Target, an NlpC/P60 domain-containing protein from the Parcubacteria group (residues unprefixed): MSGKRSVDAKKITDFAKKFVGVPYKYGATMKEAPKFFDCSSFVKYVFGHFGVELPRSTIEQAEFLKKTVKTKRGLKIGDLLYLHGTRGYYTKKFPQGIGHVVMYIGNGKVIHAGGSGRKAGVKIGILFKVIKKGKPLVVIKRVI

Starting antibody Fv (H: for heavy, L: for light, each chain numbered sequentially): VH: QVQLQESGPGLVKPSQTLSLTCSFSGFSSLSSLLSFGWIRQPSGKGLEWLAYINYQDTPSYNPSLKSRLTISKDTSKNQVSLKITSVTAADTAVYFCARVFHRPFAYWGQGTLVTVSS VL: DIQMTQSTSSLSASVGDRVTITCRASQRISDELAWYQQKPGKAVKLLIYYADKLQSGVPSRFSGSGSGTDYTLTISSLQQEDFATYFCQQSESFPWTFGQGTKLEIK

Every structure and binding effect described here was predicted by computation, not measured.

## Step 1: H:V100S

With H:V100S, the binder likely ranked above the starting design, and it became the incumbent. In CDR-H3, H:Val100 had rested against target Glu53, whereas serine only grazed Gly51 and Glu53. Nearby, H:His102 gained a backbone-to-backbone hydrogen bond with Gly48. A small polar side chain may have suited the neighbouring carboxylate better than a branched hydrocarbon.

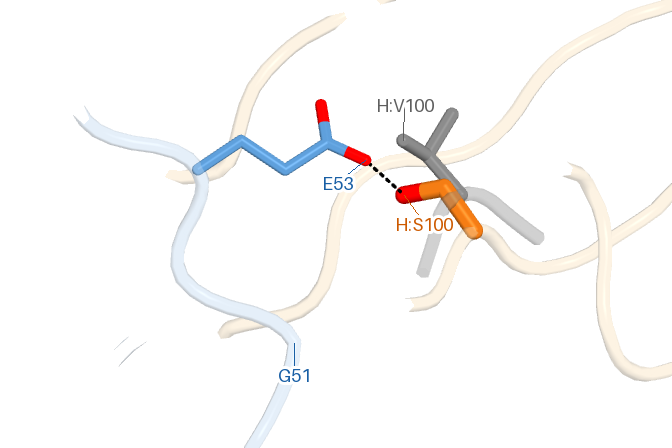
H:V100S beside target Gly51 and Glu53, with the old side chain in gray, the new one in orange and target residues in blue. Each close-up shows one of several predicted models, with close polar atoms joined by dashes; the text goes by what most predictions agree on, which may be fewer bonds.

## Step 2: H:Q56L

The H:Q56L variant was predicted to bind far worse than the incumbent and was dropped. In CDR-H2, H:Gln56 had hydrogen-bonded to the backbone of target Phe64 and Lys66. Leucine's side chain cannot form such bonds, a plausible cause, though its position could not be modelled reliably.

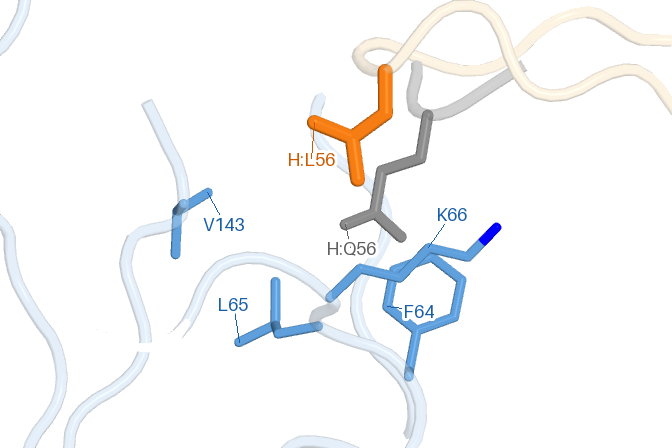
H:Q56L with target Phe64, Leu65, Lys66 and Val143.

## Step 3: L:D52E

Predicted binding by the L:D52E variant surpassed that of the incumbent, and the edit was kept. Both acids lay against target Lys31 from CDR-L2. L:Lys53 gained contact with that lysine, while H:His102 lost its bond to Gly48. Glutamate's longer reach may have placed its charge more favorably, but the contacts did not settle this.

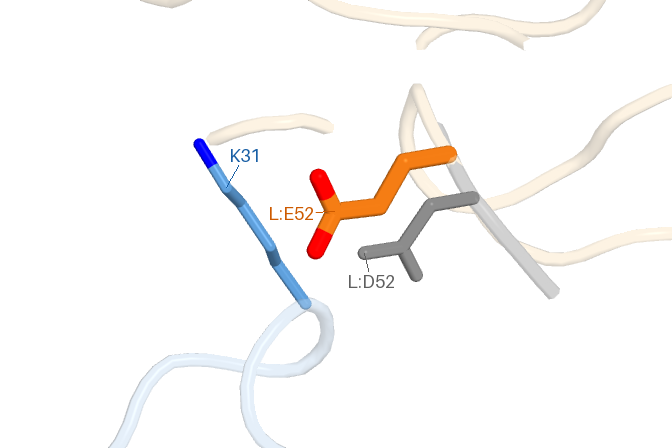
L:D52E next to target Lys31.

## Step 4: H:F101R

Per the model, H:F101R probably left affinity about the same, so the incumbent stayed. In CDR-H3, H:Phe101 had leaned on target His49, and arginine kept that contact while hydrogen-bonding to its side chain and backbone. H:His102 gained bonds to Gly48 and Glu53, and L:Asp31 a salt bridge with Lys31. The cost of stripping water from these polar groups may have offset the new bonds.

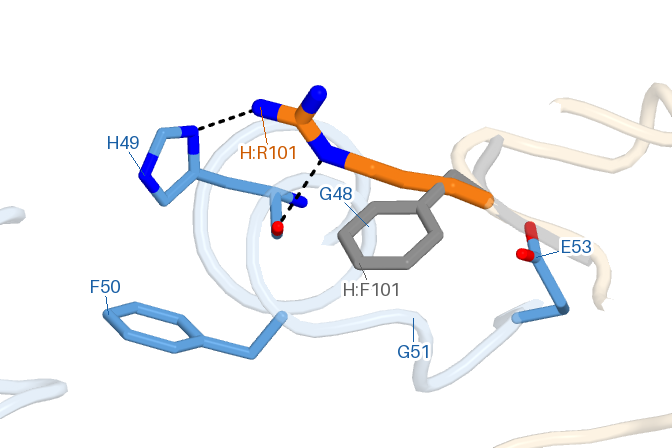
H:F101R along target Gly48 to Gly51 and Glu53.

## Step 5: H:T58Y

H:T58Y probably left the binder holding the target far less tightly, and it was not kept. H:Thr58 in CDR-H2 had hydrogen-bonded to target Lys66. The tyrosine had no dependable placement, so crowding by its much larger ring was only a possible explanation.

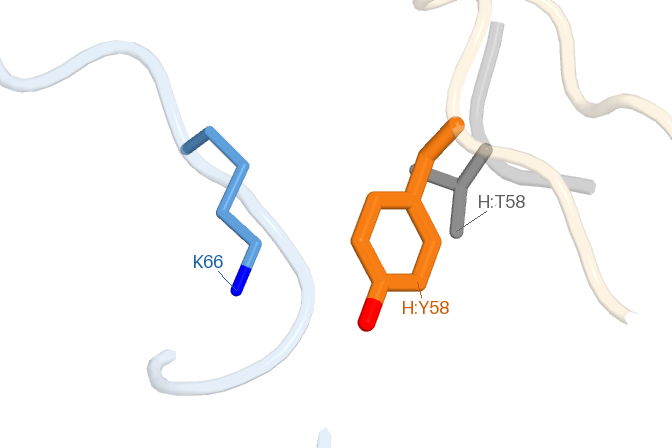
H:T58Y near target Lys66.

## Step 6: L:Y50N

After L:Y50N, the binder likely bound far more loosely, and tyrosine was retained. In CDR-L2, L:Tyr50 had lain against target Met30, while asparagine merely brushed Met30 and Lys31. A backbone bond from H:Gln56 to Lys66 and contact between H:His102 and Tyr45 also vanished. The methionine presumably favored a broad aromatic face over a short amide.

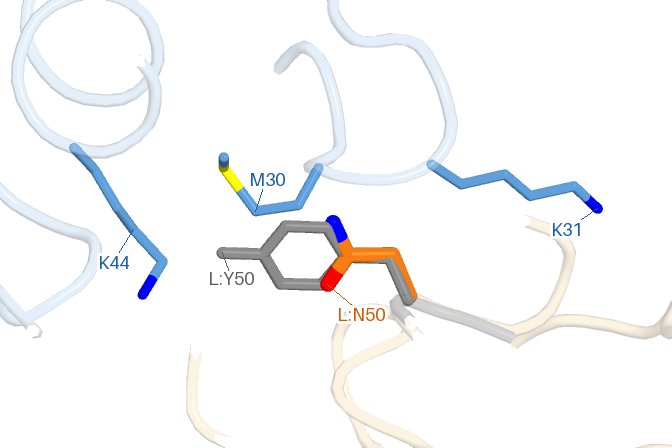
L:Y50N with target Met30, Lys31 and Lys44.

## Step 7: H:Y52L

With H:Y52L, the binder likely ranked below the incumbent, which stood. H:Tyr52 in CDR-H2 had only skimmed target Glu53, and leucine made no lasting contact. H:Ser29 also lost a hydrogen bond to Lys11. So faint a direct contact explained little, and the ring may have helped support the surrounding loops.

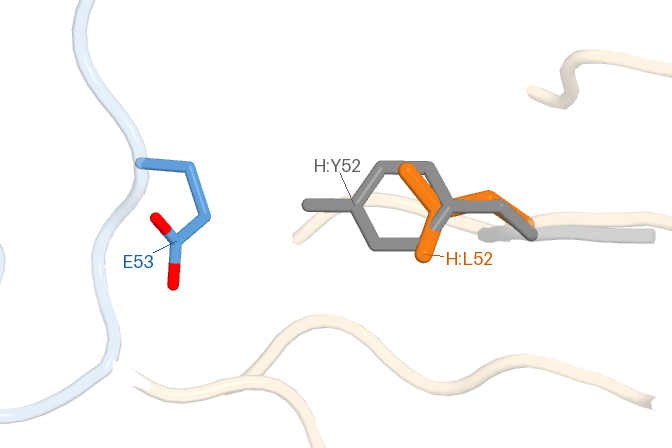
H:Y52L beside target Glu53.

## Step 8: H:Y55W and H:R103F

The variant with H:Y55W and H:R103F was predicted to bind better, and both edits were carried forward. In CDR-H2, tryptophan kept tyrosine's contacts with target Val52, Phe64 and Val143, added Leu65, and hydrogen-bonded to the backbone of Glu53 instead of Val143. In CDR-H3, phenylalanine preserved a backbone bond to Glu53 and removed a positive charge near Lys44.

Elsewhere, H:His102 gained bonds to Gly48 and Glu53, L:Tyr50 reached Lys44, and L:Lys53 lost a bond to Lys31. Wider hydrophobic coverage and reduced repulsion were both plausible causes, but neither edit was tested alone.

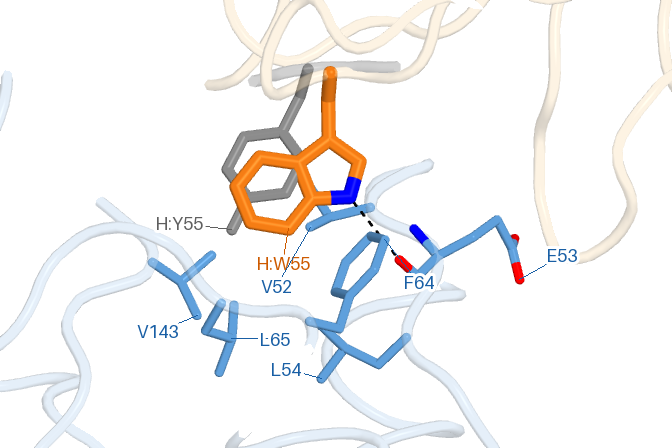
H:Y55W among target Val52, Glu53, Leu54, Phe64, Leu65 and Val143.

## Step 9: H:F101R and H:P104A

With H:F101R and H:P104A together, computed binding far surpassed that of the incumbent, and both were kept. H:Arg101 replaced phenylalanine's contact on target His49 with a hydrogen bond to its backbone, lay against Gly51, and bonded to Glu53 through its own backbone. H:Ala104 just reached Glu53, where proline had made no stable contact.

H:Ser35 and H:Tyr52 gained hydrogen bonds to Glu53, and H:Asn54 met Phe64, although H:Leu33 and H:His102 gave up some contacts. Since H:F101R alone had been neutral in an earlier background, removing the rigid proline may have let CDR-H3 settle around Glu53. The gain could only be assigned to the pair.

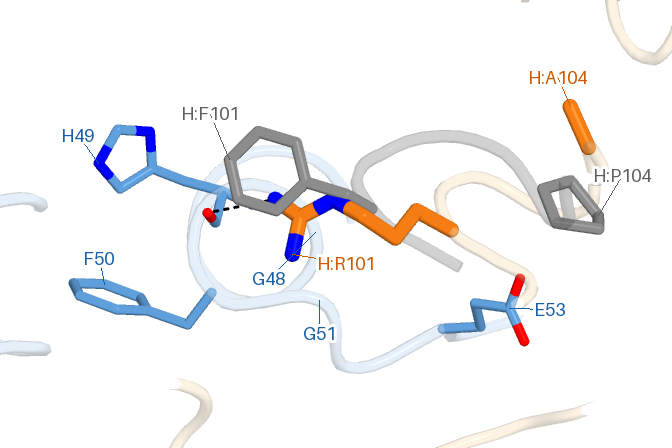
H:F101R and H:P104A with target Gly48 to Gly51 and Glu53.

## Step 10: H:S31T and L:D31N

Per the model, H:S31T with L:D31N probably did not alter affinity, and neither was kept. In CDR-H1, threonine lost serine's hydrogen bonds to target Asp8, while H:Ser29 gained bonds to Lys4 and Lys11, perhaps compensating. In CDR-L1, asparagine lost contact with Thr29 but, like aspartate, touched Met30 and bonded to its backbone.

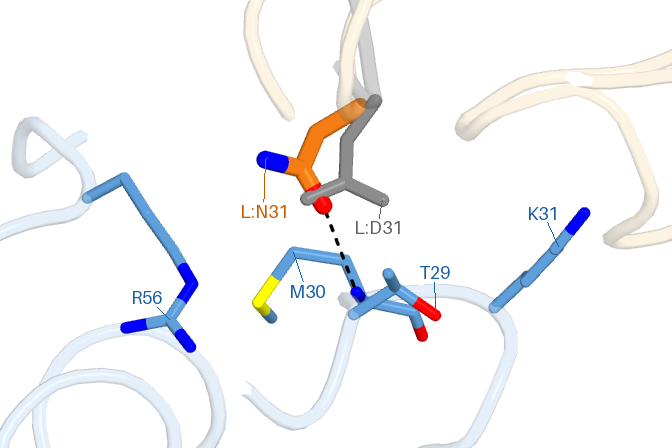
L:D31N with target Thr29, Met30, Lys31 and Arg56.

## Step 11: H:R101M and H:H102Y

H:R101M and H:H102Y probably left binding about as tight, so the incumbent remained. Methionine lost the bond to the backbone of target His49 but kept the Gly51 contact and its own backbone bond to Glu53. Tyrosine stayed against Gly48 without histidine's backbone bond to Glu53. This suggested that the charge of H:Arg101 was dispensable, at least in this pairing.

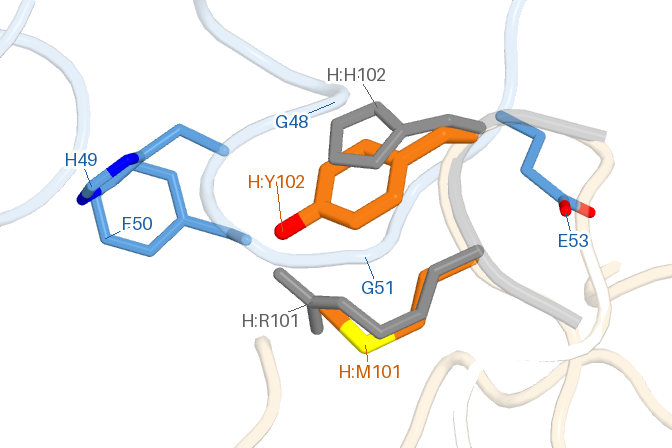
H:R101M and H:H102Y facing target Gly48 to Gly51 and Glu53.

## Step 12: H:R101K and L:D31V

After H:R101K and L:D31V, the binder likely bound as before, and the pair was set aside. Lysine, also long and positive, reproduced arginine's contacts with target His49, Gly51 and Glu53. Valine gave up aspartate's bond to the Met30 backbone but sat against Met30 and Lys31, possibly an even trade.

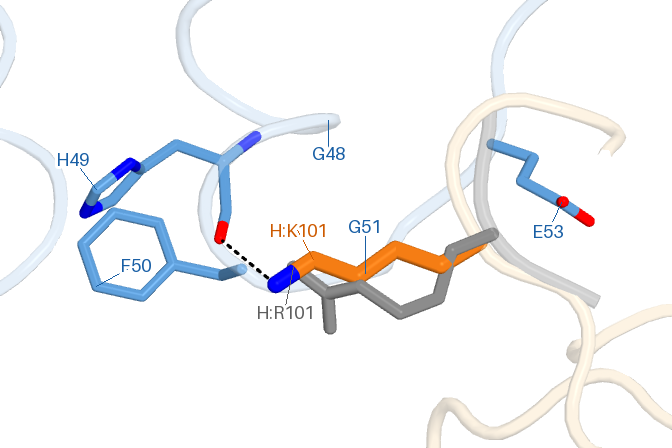
H:R101K beside target Gly48 to Gly51 and Glu53.

## Step 13: H:W55H and H:Q56W

With H:W55H and H:Q56W, the binder likely ranked below the incumbent, and both were dropped. Histidine touched target Val52 and bonded to the Val143 backbone but no longer covered Phe64 or Leu65. H:Trp56 lay against Lys67 and Arg142 to Ile144 without glutamine's hydrogen bonds, and H:Thr58 lost its bond to Lys66. The new packing apparently could not repay these losses.

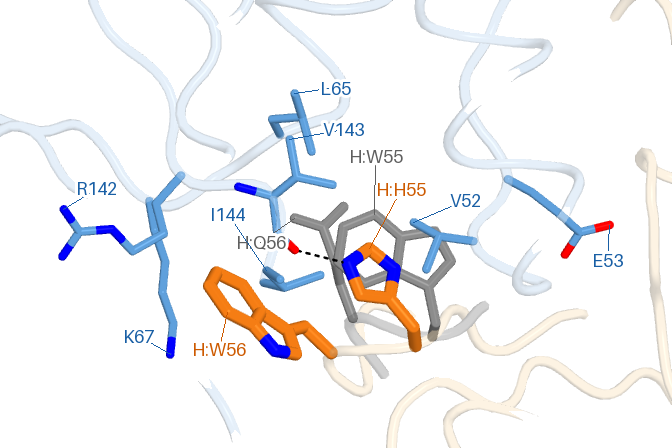
H:W55H and H:Q56W with target Val52, Glu53, Leu65, Lys67 and Arg142 to Ile144.

## Step 14: H:S29T and H:S35R

The variant with H:S29T and H:S35R, both in CDR-H1, was predicted to bind far worse and was discarded. Threonine lost serine's faint contact with target Phe50 and Gly51. H:Arg35 replaced a hydrogen bond to Glu53 with a salt bridge and bonded to the Gly51 backbone. Meanwhile, H:Trp55 switched its bond from Glu53 to Val143, H:Leu30 left Ile12, and H:Ser31 lost a bond to Asp8. Arginine's bulk may have displaced its neighbours, though neither edit was isolated.

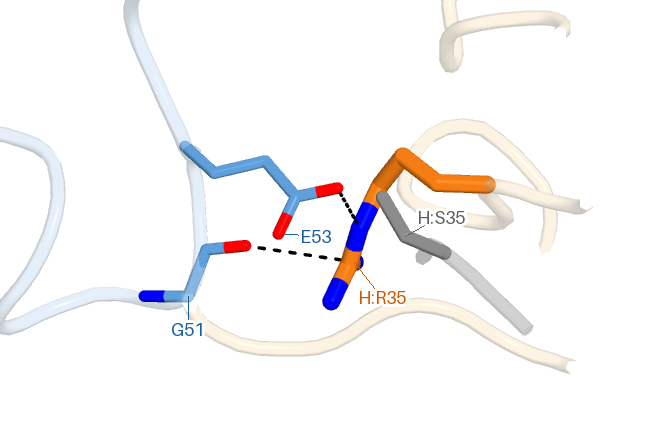
H:S35R near target Gly51 and Glu53.

## Step 15: H:L33V and H:W55R

With H:L33V and H:W55R, modelled binding trailed that of the incumbent, which was retained. In CDR-H1, the shorter valine lost leucine's contact with target Val52, while H:Arg55 kept only Val52 from tryptophan's broad footprint. Bonds from H:Gln56 to Phe64 and H:Thr58 to Lys66 also disappeared. Poorer coverage of the hydrophobic patch was a likely cause.

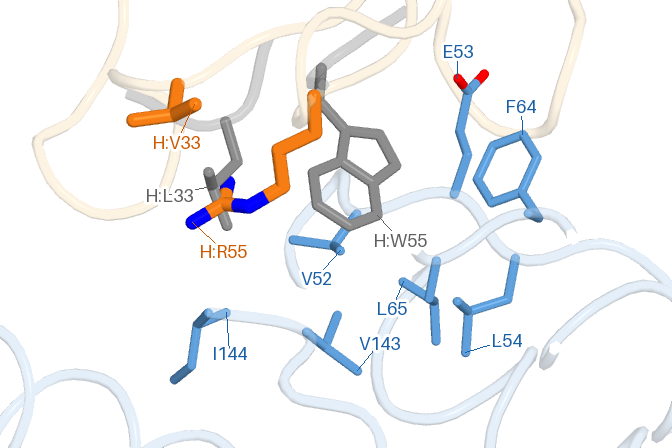
H:W55R and H:L33V with target Val52 to Leu54, Phe64, Leu65, Val143 and Ile144.

## The resulting design

The best design carried H:Y55W, H:V100S, H:F101R, H:R103F, H:P104A and L:D52E. It was predicted to bind far better than the start, with a confidently modelled interface.

Its sequence: VH: QVQLQESGPGLVKPSQTLSLTCSFSGFSSLSSLLSFGWIRQPSGKGLEWLAYINWQDTPSYNPSLKSRLTISKDTSKNQVSLKITSVTAADTAVYFCARSRHFAFAYWGQGTLVTVSS VL: DIQMTQSTSSLSASVGDRVTITCRASQRISDELAWYQQKPGKAVKLLIYYAEKLQSGVPSRFSGSGSGTDYTLTISSLQQEDFATYFCQQSESFPWTFGQGTKLEIK

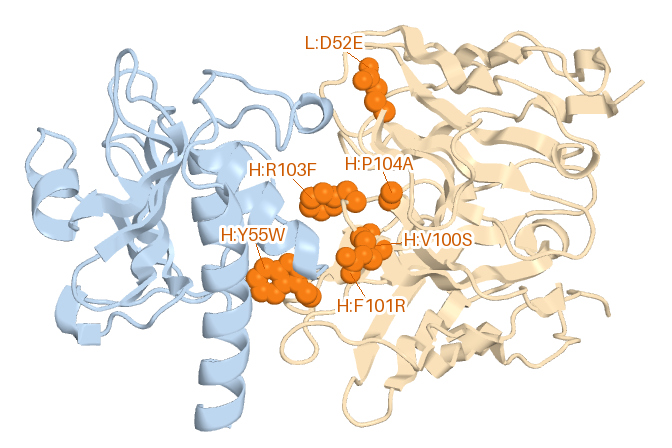
The whole final complex, with the target in pale blue, the binder in pale orange and side chains differing from the start as orange spheres.

## What the predictions favored

In CDR-H2, the predictions favored a large aromatic at H:55 over target Val52, Phe64, Leu65 and Val143, with H:Gln56 and H:Thr58 hydrogen-bonding around Lys66. Target Glu53 was best served by hydroxyls at H:35, H:52 and H:100 and by the CDR-H3 backbone. Uncharged H:Phe103 and small H:Ala104 each arrived in a favorable pair. On the light chain, the preferences were an aromatic at L:50 against Met30 and glutamate at L:52 beside Lys31.

H:31, H:101, H:102 and L:31 tolerated the substitutions tried. The predictions argued against replacing the polar side chains at H:56 and H:58 with hydrophobic or bulky ones, giving up the large rings at H:52, H:55 or L:50, and possibly crowding Glu53 with arginine at H:35, even for a salt bridge.